The target was the antibiotic biosynthesis monooxygenase from an Actinomycetes bacterium.

Target sequence: MRPDDSVVLIAWHANPFRGDKFEDAWRPAAAAAIDYGATYWALLRSKDDPLDFIQVAAFREKVDFERYWYSEEISEARAEAMGLFQVPVLPIWLRAVDAGELTPDVSEAAAE

Starting minibinder sequence: GEEEEEEEEEERELEQAQRRFYNLMKKVLEEKGMSTEDQYELYSKIEEETEDIEFTEEFVKVFLKVLDEFLKEKLSQ

Predicted complex (target, then binder):
């Protein structure tokens, strides 16, 4: 995720007692964002309420998310997961102001 | 028409009852001191045992059976 990326945040609310089914059904669909140009993706599950999820994806342009979201692959994934989550599902659009990540210690890598 | 409107209202009421049941059970388990980790495990077991069961009297019976077994298992650990 880089400054000025177009970031989408989607709050998913699984139906009661269907959180594990939703997670299993949606995990591959959330990961597929990378195939449509996402530079970052995450699917997060609340530790306070196991029905609550946050999907994050970062794209260079909003049109890349639209290709992802309205693709045959993701449209079918939503249809297959129908009944596992509450509708409507409303993406929130954000501009990445800044982002960071801890870089793994590379001293463990052996040079050959 | 009126039939479609009544069906939509009944579906909303069932969904609301299901959500209320979930929220009530979550609150009860928290008041009894069950950790969020244990609750998470319990909900996964409930989900597995109710995969093909709609929110009916049968669902509640399964829920209570699984809860009883879960609590007995935790006390024996």
């Amino acid at each position: 995720m880089r400054p000025d990326d177009s970031v989408v945040l989607i709050a998913w609310h699984a139906n009661p007692f269907r959180g594990d089914k939703f997670e299993d059904a949606w995990r591959p669909a959330a990961a597929a964002a990378i195939d449509y140009g996402a530079t970052y993706w995450a699917l997060l599950r609340s530790k306070d309420d196991p029905l609550d999820f946050i999907q994050v994806a970062a794209f260079r342009e909003k049109v890349d998310f639209e290709r992802y979201w309205y693709s045959e692959e993701i449209s079918e994934a939503r249809a297959e997961a129908m009944g596992l989550f509450q509708v409507p599902v409303l993406p929130i659009w954000l501009r990445a102001v800044d982002a960071g990540e801890l870089t793994p210690d590379v001293s463990e890598a052996a040079a050959e | 028409g009126e039939e479609e409107e009544e069906e939509e209202e009944e579906e909303r009421e069932l969904e609301q009852a299901q959500r209320r049941f979930y929220n009530l059970m979550k609150k009860v388990l928290e008041e009894k001191g069950m950790s969020t980790e244990d609750q998470y495990e319990l909900y996964s077991k409930i989900e597995e045992e109710t995969e093909d069961i709609e929110f009916t009297e049968e669902f509640v019976k399964v829920f209570l059976k699984v809860l009883d077994e879960f609590l007995k298992e935790k006390l024996s650990q």

Nothing was measured in the laboratory: all structures and binding outcomes were computed predictions.

## Candidate 1

The starting binder, as the current lead, received E47→Q, I53→V, F59→Y and F63→Y, and predicted binding was greatly reduced. No reliable complex emerged. In the lead, binder E47 hydrogen-bonded to the backbone of target G19, D20 and K21, while binder F59 and F63 lay against target F17. Losing the charge or adding hydroxyls to that nonpolar contact could have been responsible.

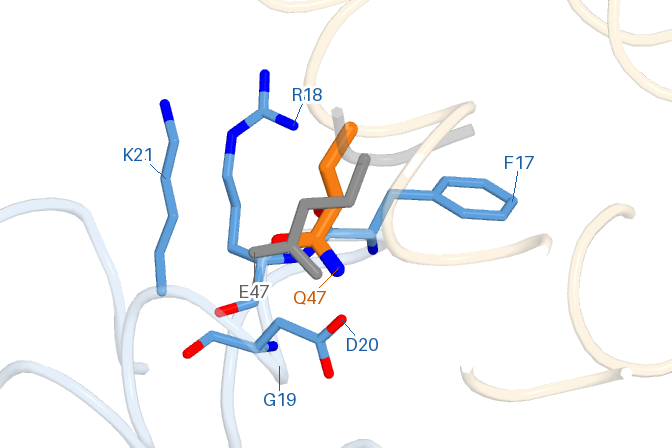
Binder edit E47→Q, with the old side chain gray, the new one orange and target F17 through K21 blue. Here and below, any dashes link polar atoms that lie close in one sampled model; the description keeps to bonds found in a majority of the models.

## Candidate 2

With Y22→L and Y40→F, the binder came out behind in the prediction, and its placement was uncertain. Binder Y22 had covered target P16, F17 and L51 and hydrogen-bonded to target D49, while binder Y40 had bonded to target R45. Both replacements lacked the tyrosine hydroxyl, a plausible cost beside these charged residues.

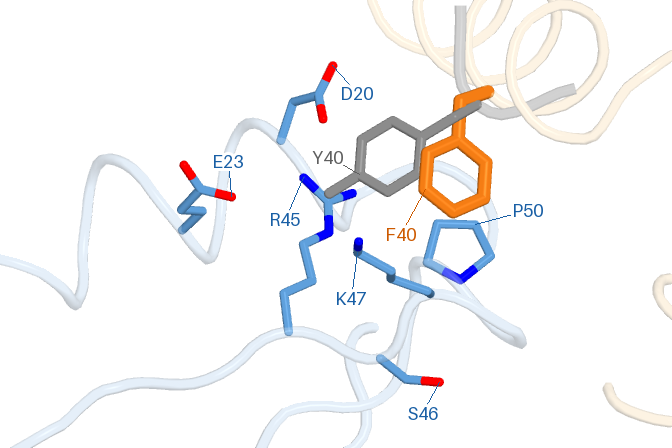
Binder edit Y40→F with target D20, E23, R45, S46, K47 and P50.

## Candidate 3

Combining R19→K, F21→Y, K26→I and E51→S left predicted binding about unchanged, and the current lead stayed. The binder gave up hydrogen bonds to target Q86 and D48 and a salt bridge to target K21. New contacts may have compensated: binder M25 met target F17, and binder Y43 bonded to the backbone of target F17 and R18.

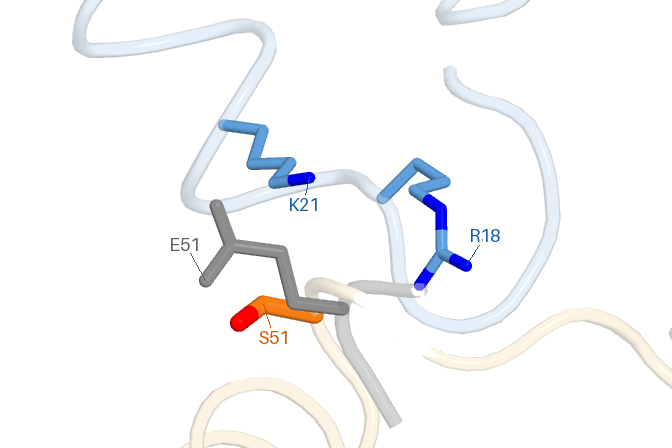
Binder edit E51→S beside target R18 and K21.

## Candidate 4

F21→L alone was predicted to bind about as well as the current lead and was not kept. The binder's phenylalanine had rested against target F17, whereas leucine only grazed it. This suggested that an aromatic ring at this position contributed little.

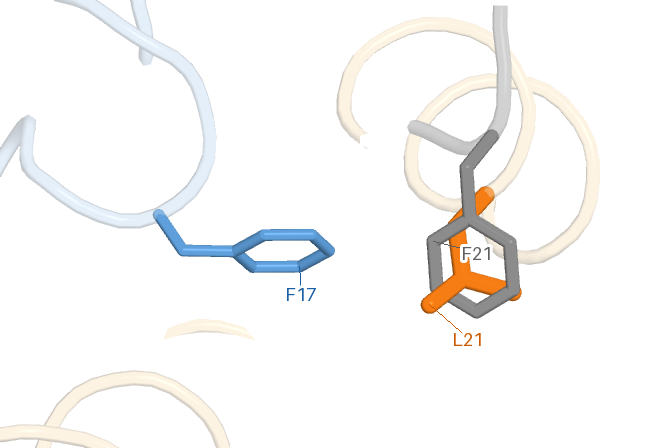
Binder edit F21→L beside target F17.

## Candidate 5

The edits Q18→K, F21→L, Y43→F and E47→R put the candidate far behind in the prediction, with no dependable binding geometry. Binder E47 had sat between target R18 and K21, where arginine would probably be repelled and could not accept backbone hydrogen bonds as a carboxylate does. Its effect was not separated from the other edits.

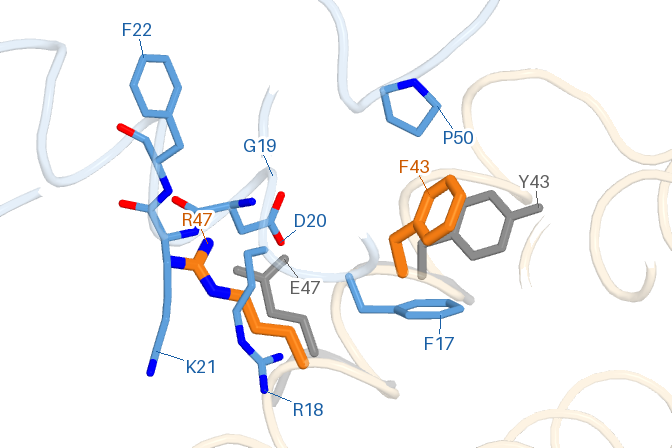
Binder edits E47→R and Y43→F, overlaid on the earlier design's pose, with target F17 through F22 and P50.

## Candidate 6

The single edit E47→D was predicted to bind worse, and the complex could not be modelled with confidence. Aspartate kept the charge but was one methylene shorter. In this sequence background, it may have struggled to reach the backbone of target G19, D20 and K21.

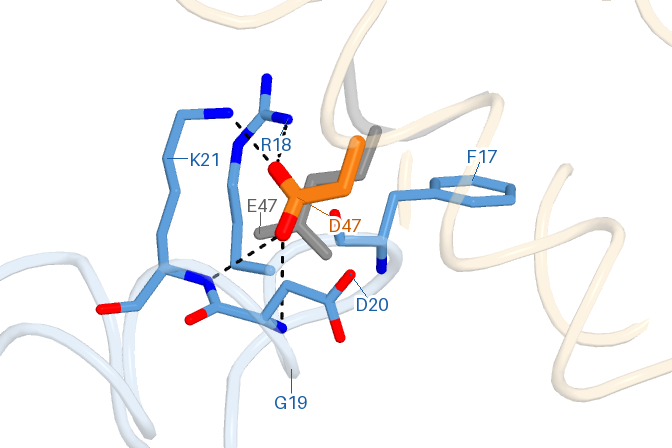
Binder edit E47→D with target F17 through K21.

## Candidate 7

Pairing K26→N with E47→S gave what was expected to be a much weaker binder. Its position on the target was unresolved. Binder K26 had contacted target D48 and D49, and binder E47 the target stretch from F17 to K21, so shorter, neutral side chains may have loosened both areas at once.

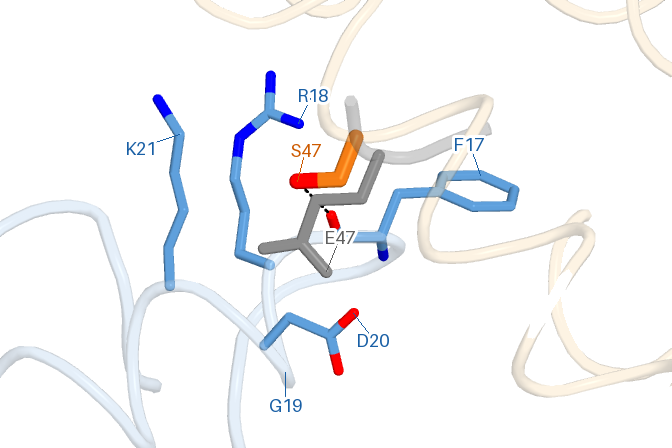
Binder edit E47→S with target F17 through K21.

## Candidate 8

With T36→S, Y43→N and E51→D, predicted binding improved, and all three edits entered the current lead. Binder S36 hydrogen-bonded to the backbone of target K47, which threonine had only brushed. Binder N43 kept the contact with target P50 but not F17, and binder D51 preserved the salt bridge to target K21. Elsewhere, binder M25 gained contact with target F17 as binder F21 lost it, and binder K26 traded its bond to target D48 for a salt bridge to target D49. No edit could be credited individually.

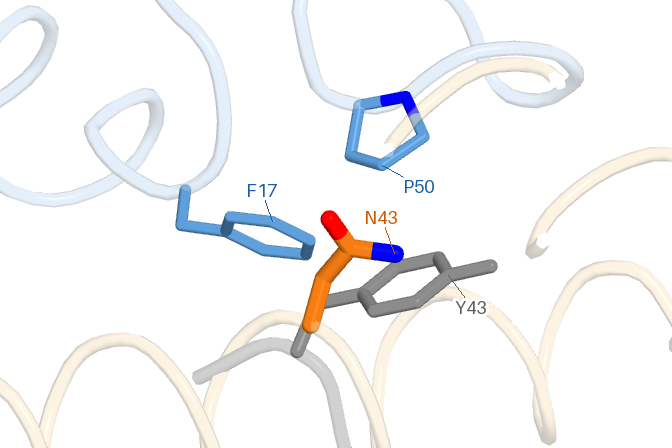
Binder edit Y43→N with target F17 and P50.

## Candidate 9

Q18→A together with E47→D came out ahead in the prediction and became the current lead. Binder A18 settled against target P16, which glutamine had scarcely reached in the previous lead. Binder D47 lost the backbone bonds to target G19 and D20 but formed salt bridges with target R18 and K21. Since E47→D alone had reduced predicted binding in candidate 6, its effect apparently depended on the surrounding sequence, or the alanine outweighed its cost.

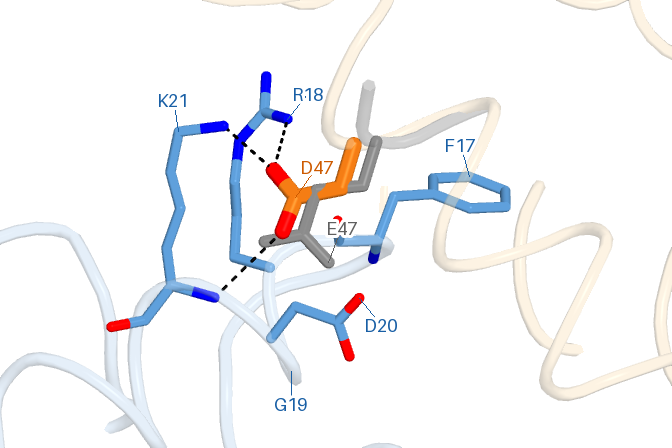
Binder edit E47→D beside target F17 through K21.

## Candidate 10

Predicted binding was sharply reduced by E15→D, D47→N, E48→I and D51→Q. Binder N47 merely rested against target D20, and binder Q51 made only a backbone hydrogen bond to target K21. The salt bridges from both positions were gone, suggesting that the basic target pair R18 and K21 needed acidic partners.

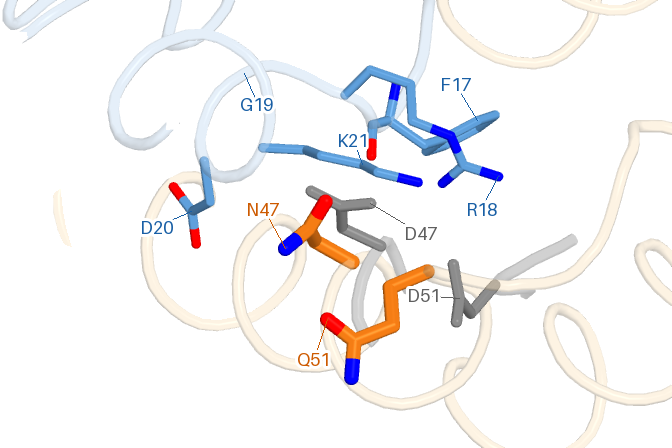
Binder edits D47→N and D51→Q with target F17 through K21.

## Candidate 11

A candidate carrying A18→W, Y40→E, D47→E and F59→L was predicted to bind far worse and found no reliable placement. Tryptophan may have crowded target P16, where binder A18 had fitted. Binder Y40 had spread across target R45, S46, K47 and P50, a surface that glutamate would probably cover poorly. Neither explanation was tested alone.

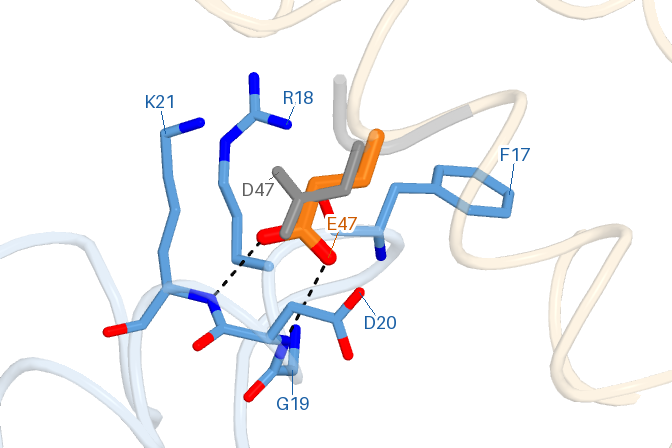
Binder edit D47→E with target F17 through K21.

## Candidate 12

After A18→I, D47→V and T50→Y, the design was expected to be a far weaker binder. No trustworthy complex was obtained. Valine could not reproduce the salt bridges from binder D47 to target R18 and K21, and a bulky tyrosine may have disrupted the hydrogen bonds from binder T50 to target R18.

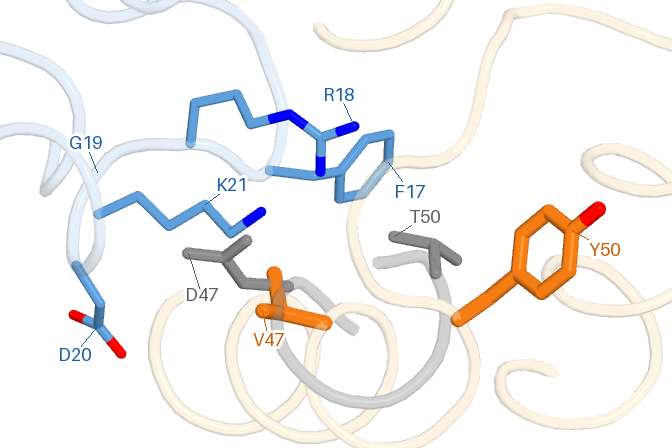
Binder edits D47→V and T50→Y with target F17 through K21.

## Candidate 13

R19→H, Y22→R, I53→P and F59→Q together fell far behind in the prediction, leaving the new contacts unknown. Binder R19 had bonded to target A14 and Q86, and the backbone of binder I53 to target R18. Binder Y22 and F59 had both enclosed target F17, whose nonpolar ring was probably ill served by arginine and glutamine.

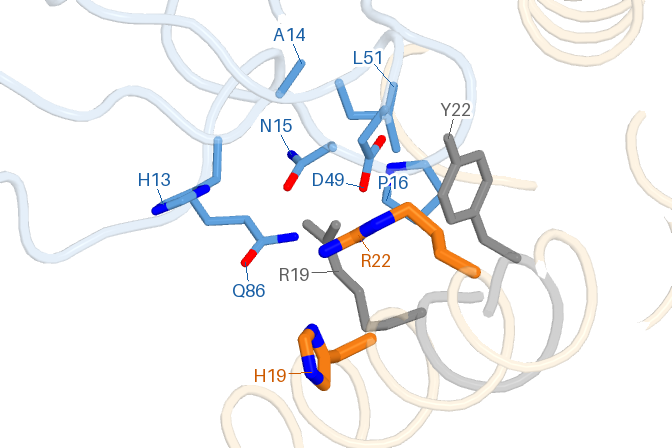
Binder edits Y22→R and R19→H with target H13 through P16, D49, L51 and Q86.

## Candidate 14

The set Y22→K, Y40→D and S44→K greatly reduced predicted binding, and no clear binding mode remained. Charged side chains replaced the binder rings that had covered target P16, F17 and P50, while a long lysine replaced the serine bonded to target D20. Lost packing and crowding were both possible causes.

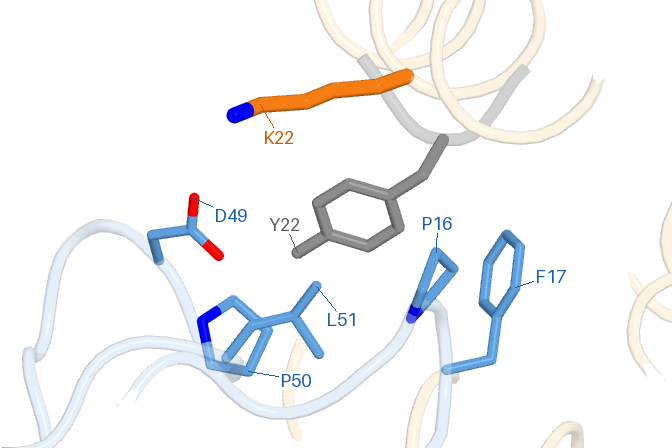
Binder edit Y22→K, overlaid on the earlier design's pose, with target P16, F17, D49, P50 and L51.

## Candidate 15

With S36→D, N43→Y and D47→F, the candidate was predicted to bind much worse and could not be placed reliably. Phenylalanine offered no charge to target R18 and K21, the salt-bridge partners of binder D47. An aspartate at binder position 36 might also have been repelled by nearby target D48.

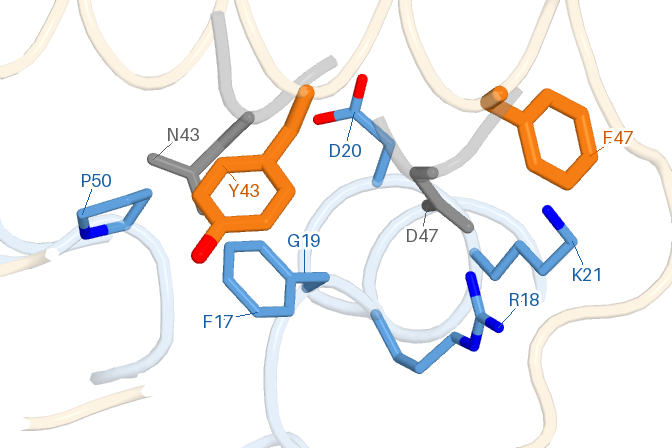
Binder edits D47→F and N43→Y, overlaid on the earlier design's pose, with target F17 through K21 and P50.

## Candidate 16

Q39→L alone improved predicted binding and was carried into the current lead. The glutamine, on the binder's second helix, had made no lasting target contact, whereas leucine lay against target P50, a suitable nonpolar partner. Binder M25, K26 and S36 also regained interactions with target F17, D49 and K47, respectively, although the bond to target D48 was lost. Added hydrophobic packing was the likely benefit.

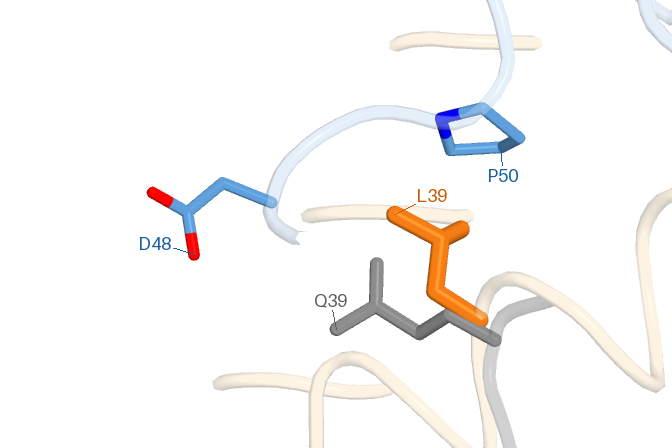
Binder edit Q39→L with target D48 and P50.

## Candidate 17

F63→L, in the binder's third helix, was expected to give a weaker binder. Leucine still touched target F17, as phenylalanine had, so the contacts did not explain the decline.

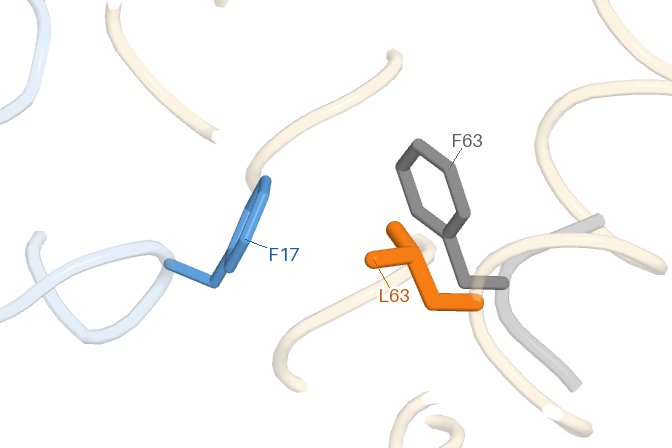
Binder edit F63→L beside target F17.

## Candidate 18

The lone edit S44→N came out far behind in the prediction. Binder S44 had hydrogen-bonded to target D20, while asparagine touched that residue without forming the bond. The site appeared to suit a small, well-positioned hydroxyl, with polarity alone being insufficient.

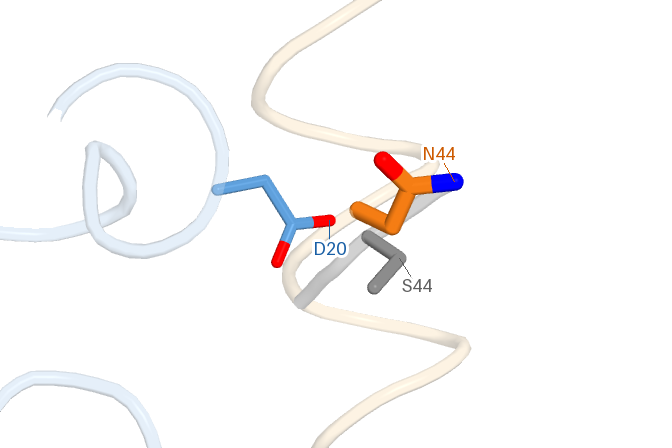
Binder edit S44→N beside target D20.

## Candidate 19

A17→T, F21→S, Y40→H and D47→E together were predicted to bind better and became the current lead. Binder H40 kept a ring against target R45 and P50 and bonded to the backbone of target K47 as well as S46. Binder E47 recovered the backbone bonds to target G19 and D20, retaining a salt bridge to target K21 but not R18. Binder S21 still touched target F17, and binder T17 made no steady contact. Binder F55 gained packing against target F17 and R18, while binder N43 and T50, respectively, lost their contacts with those residues. The gain could not be assigned to one edit.

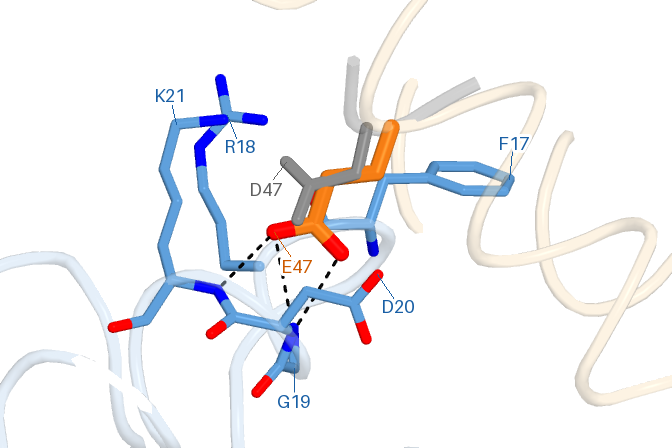
Binder edit D47→E beside target F17 through K21.

## The final design and the target's preferences

Candidate 19 was the best design overall and was predicted to bind far better than the start, with a confidently modelled interface. It carried A17→T, Q18→A, F21→S, T36→S, Q39→L, Y40→H, Y43→N and E51→D, with binder position 47 back at glutamate.

Final sequence: GEEEEEEEEEERELEQTARRSYNLMKKVLEEKGMSSEDLHELNSKIEEETDDIEFTEEFVKVFLKVLDEFLKEKLSQ

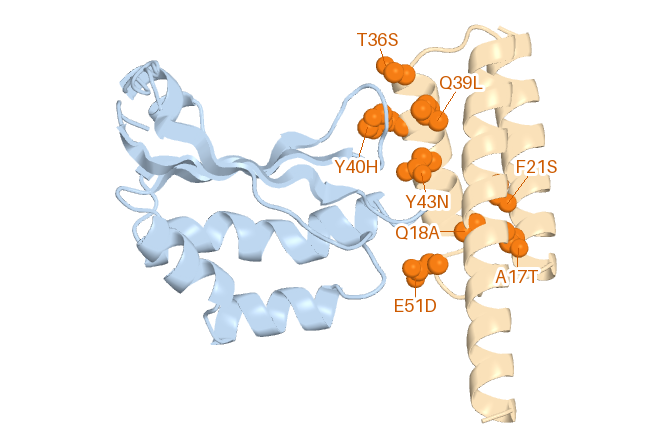
The final complex, with the target pale blue, the binder pale orange and side chains that differ from the start as orange spheres.

The predictions favored an acidic side chain at binder position 47, facing the target backbone from G19 to K21 and the charges of target R18 and K21. Glutamate or aspartate served, depending on the surrounding sequence, while every candidate with another residue there fell far behind, though always with accompanying edits. Nearby, serine was favored at binder position 44 for its bond to target D20. An acid at binder position 51 paired with target K21 in every lead but appeared more replaceable.

The predictions also favored nonpolar cover for target P16, F17 and P50. Binder Y22, M25, I46, F55, F59 and F63 surrounded target F17, binder A18 fitted against target P16, and binder L39 against target P50 gave the only gain traced to a single edit. Rings able to hydrogen-bond were preferred at binder positions 22 (tyrosine) and 40 (tyrosine or histidine), whereas positions 21 and 43 did not need to be aromatic.

The clearest changes to avoid, each reducing predicted binding alone in its only test, were S44→N and F63→L. Combined edits also argued against a neutral or positive residue at binder position 47, charged replacements for the rings at 22 and 40, bulky residues in place of binder A18, and replacing binder F59.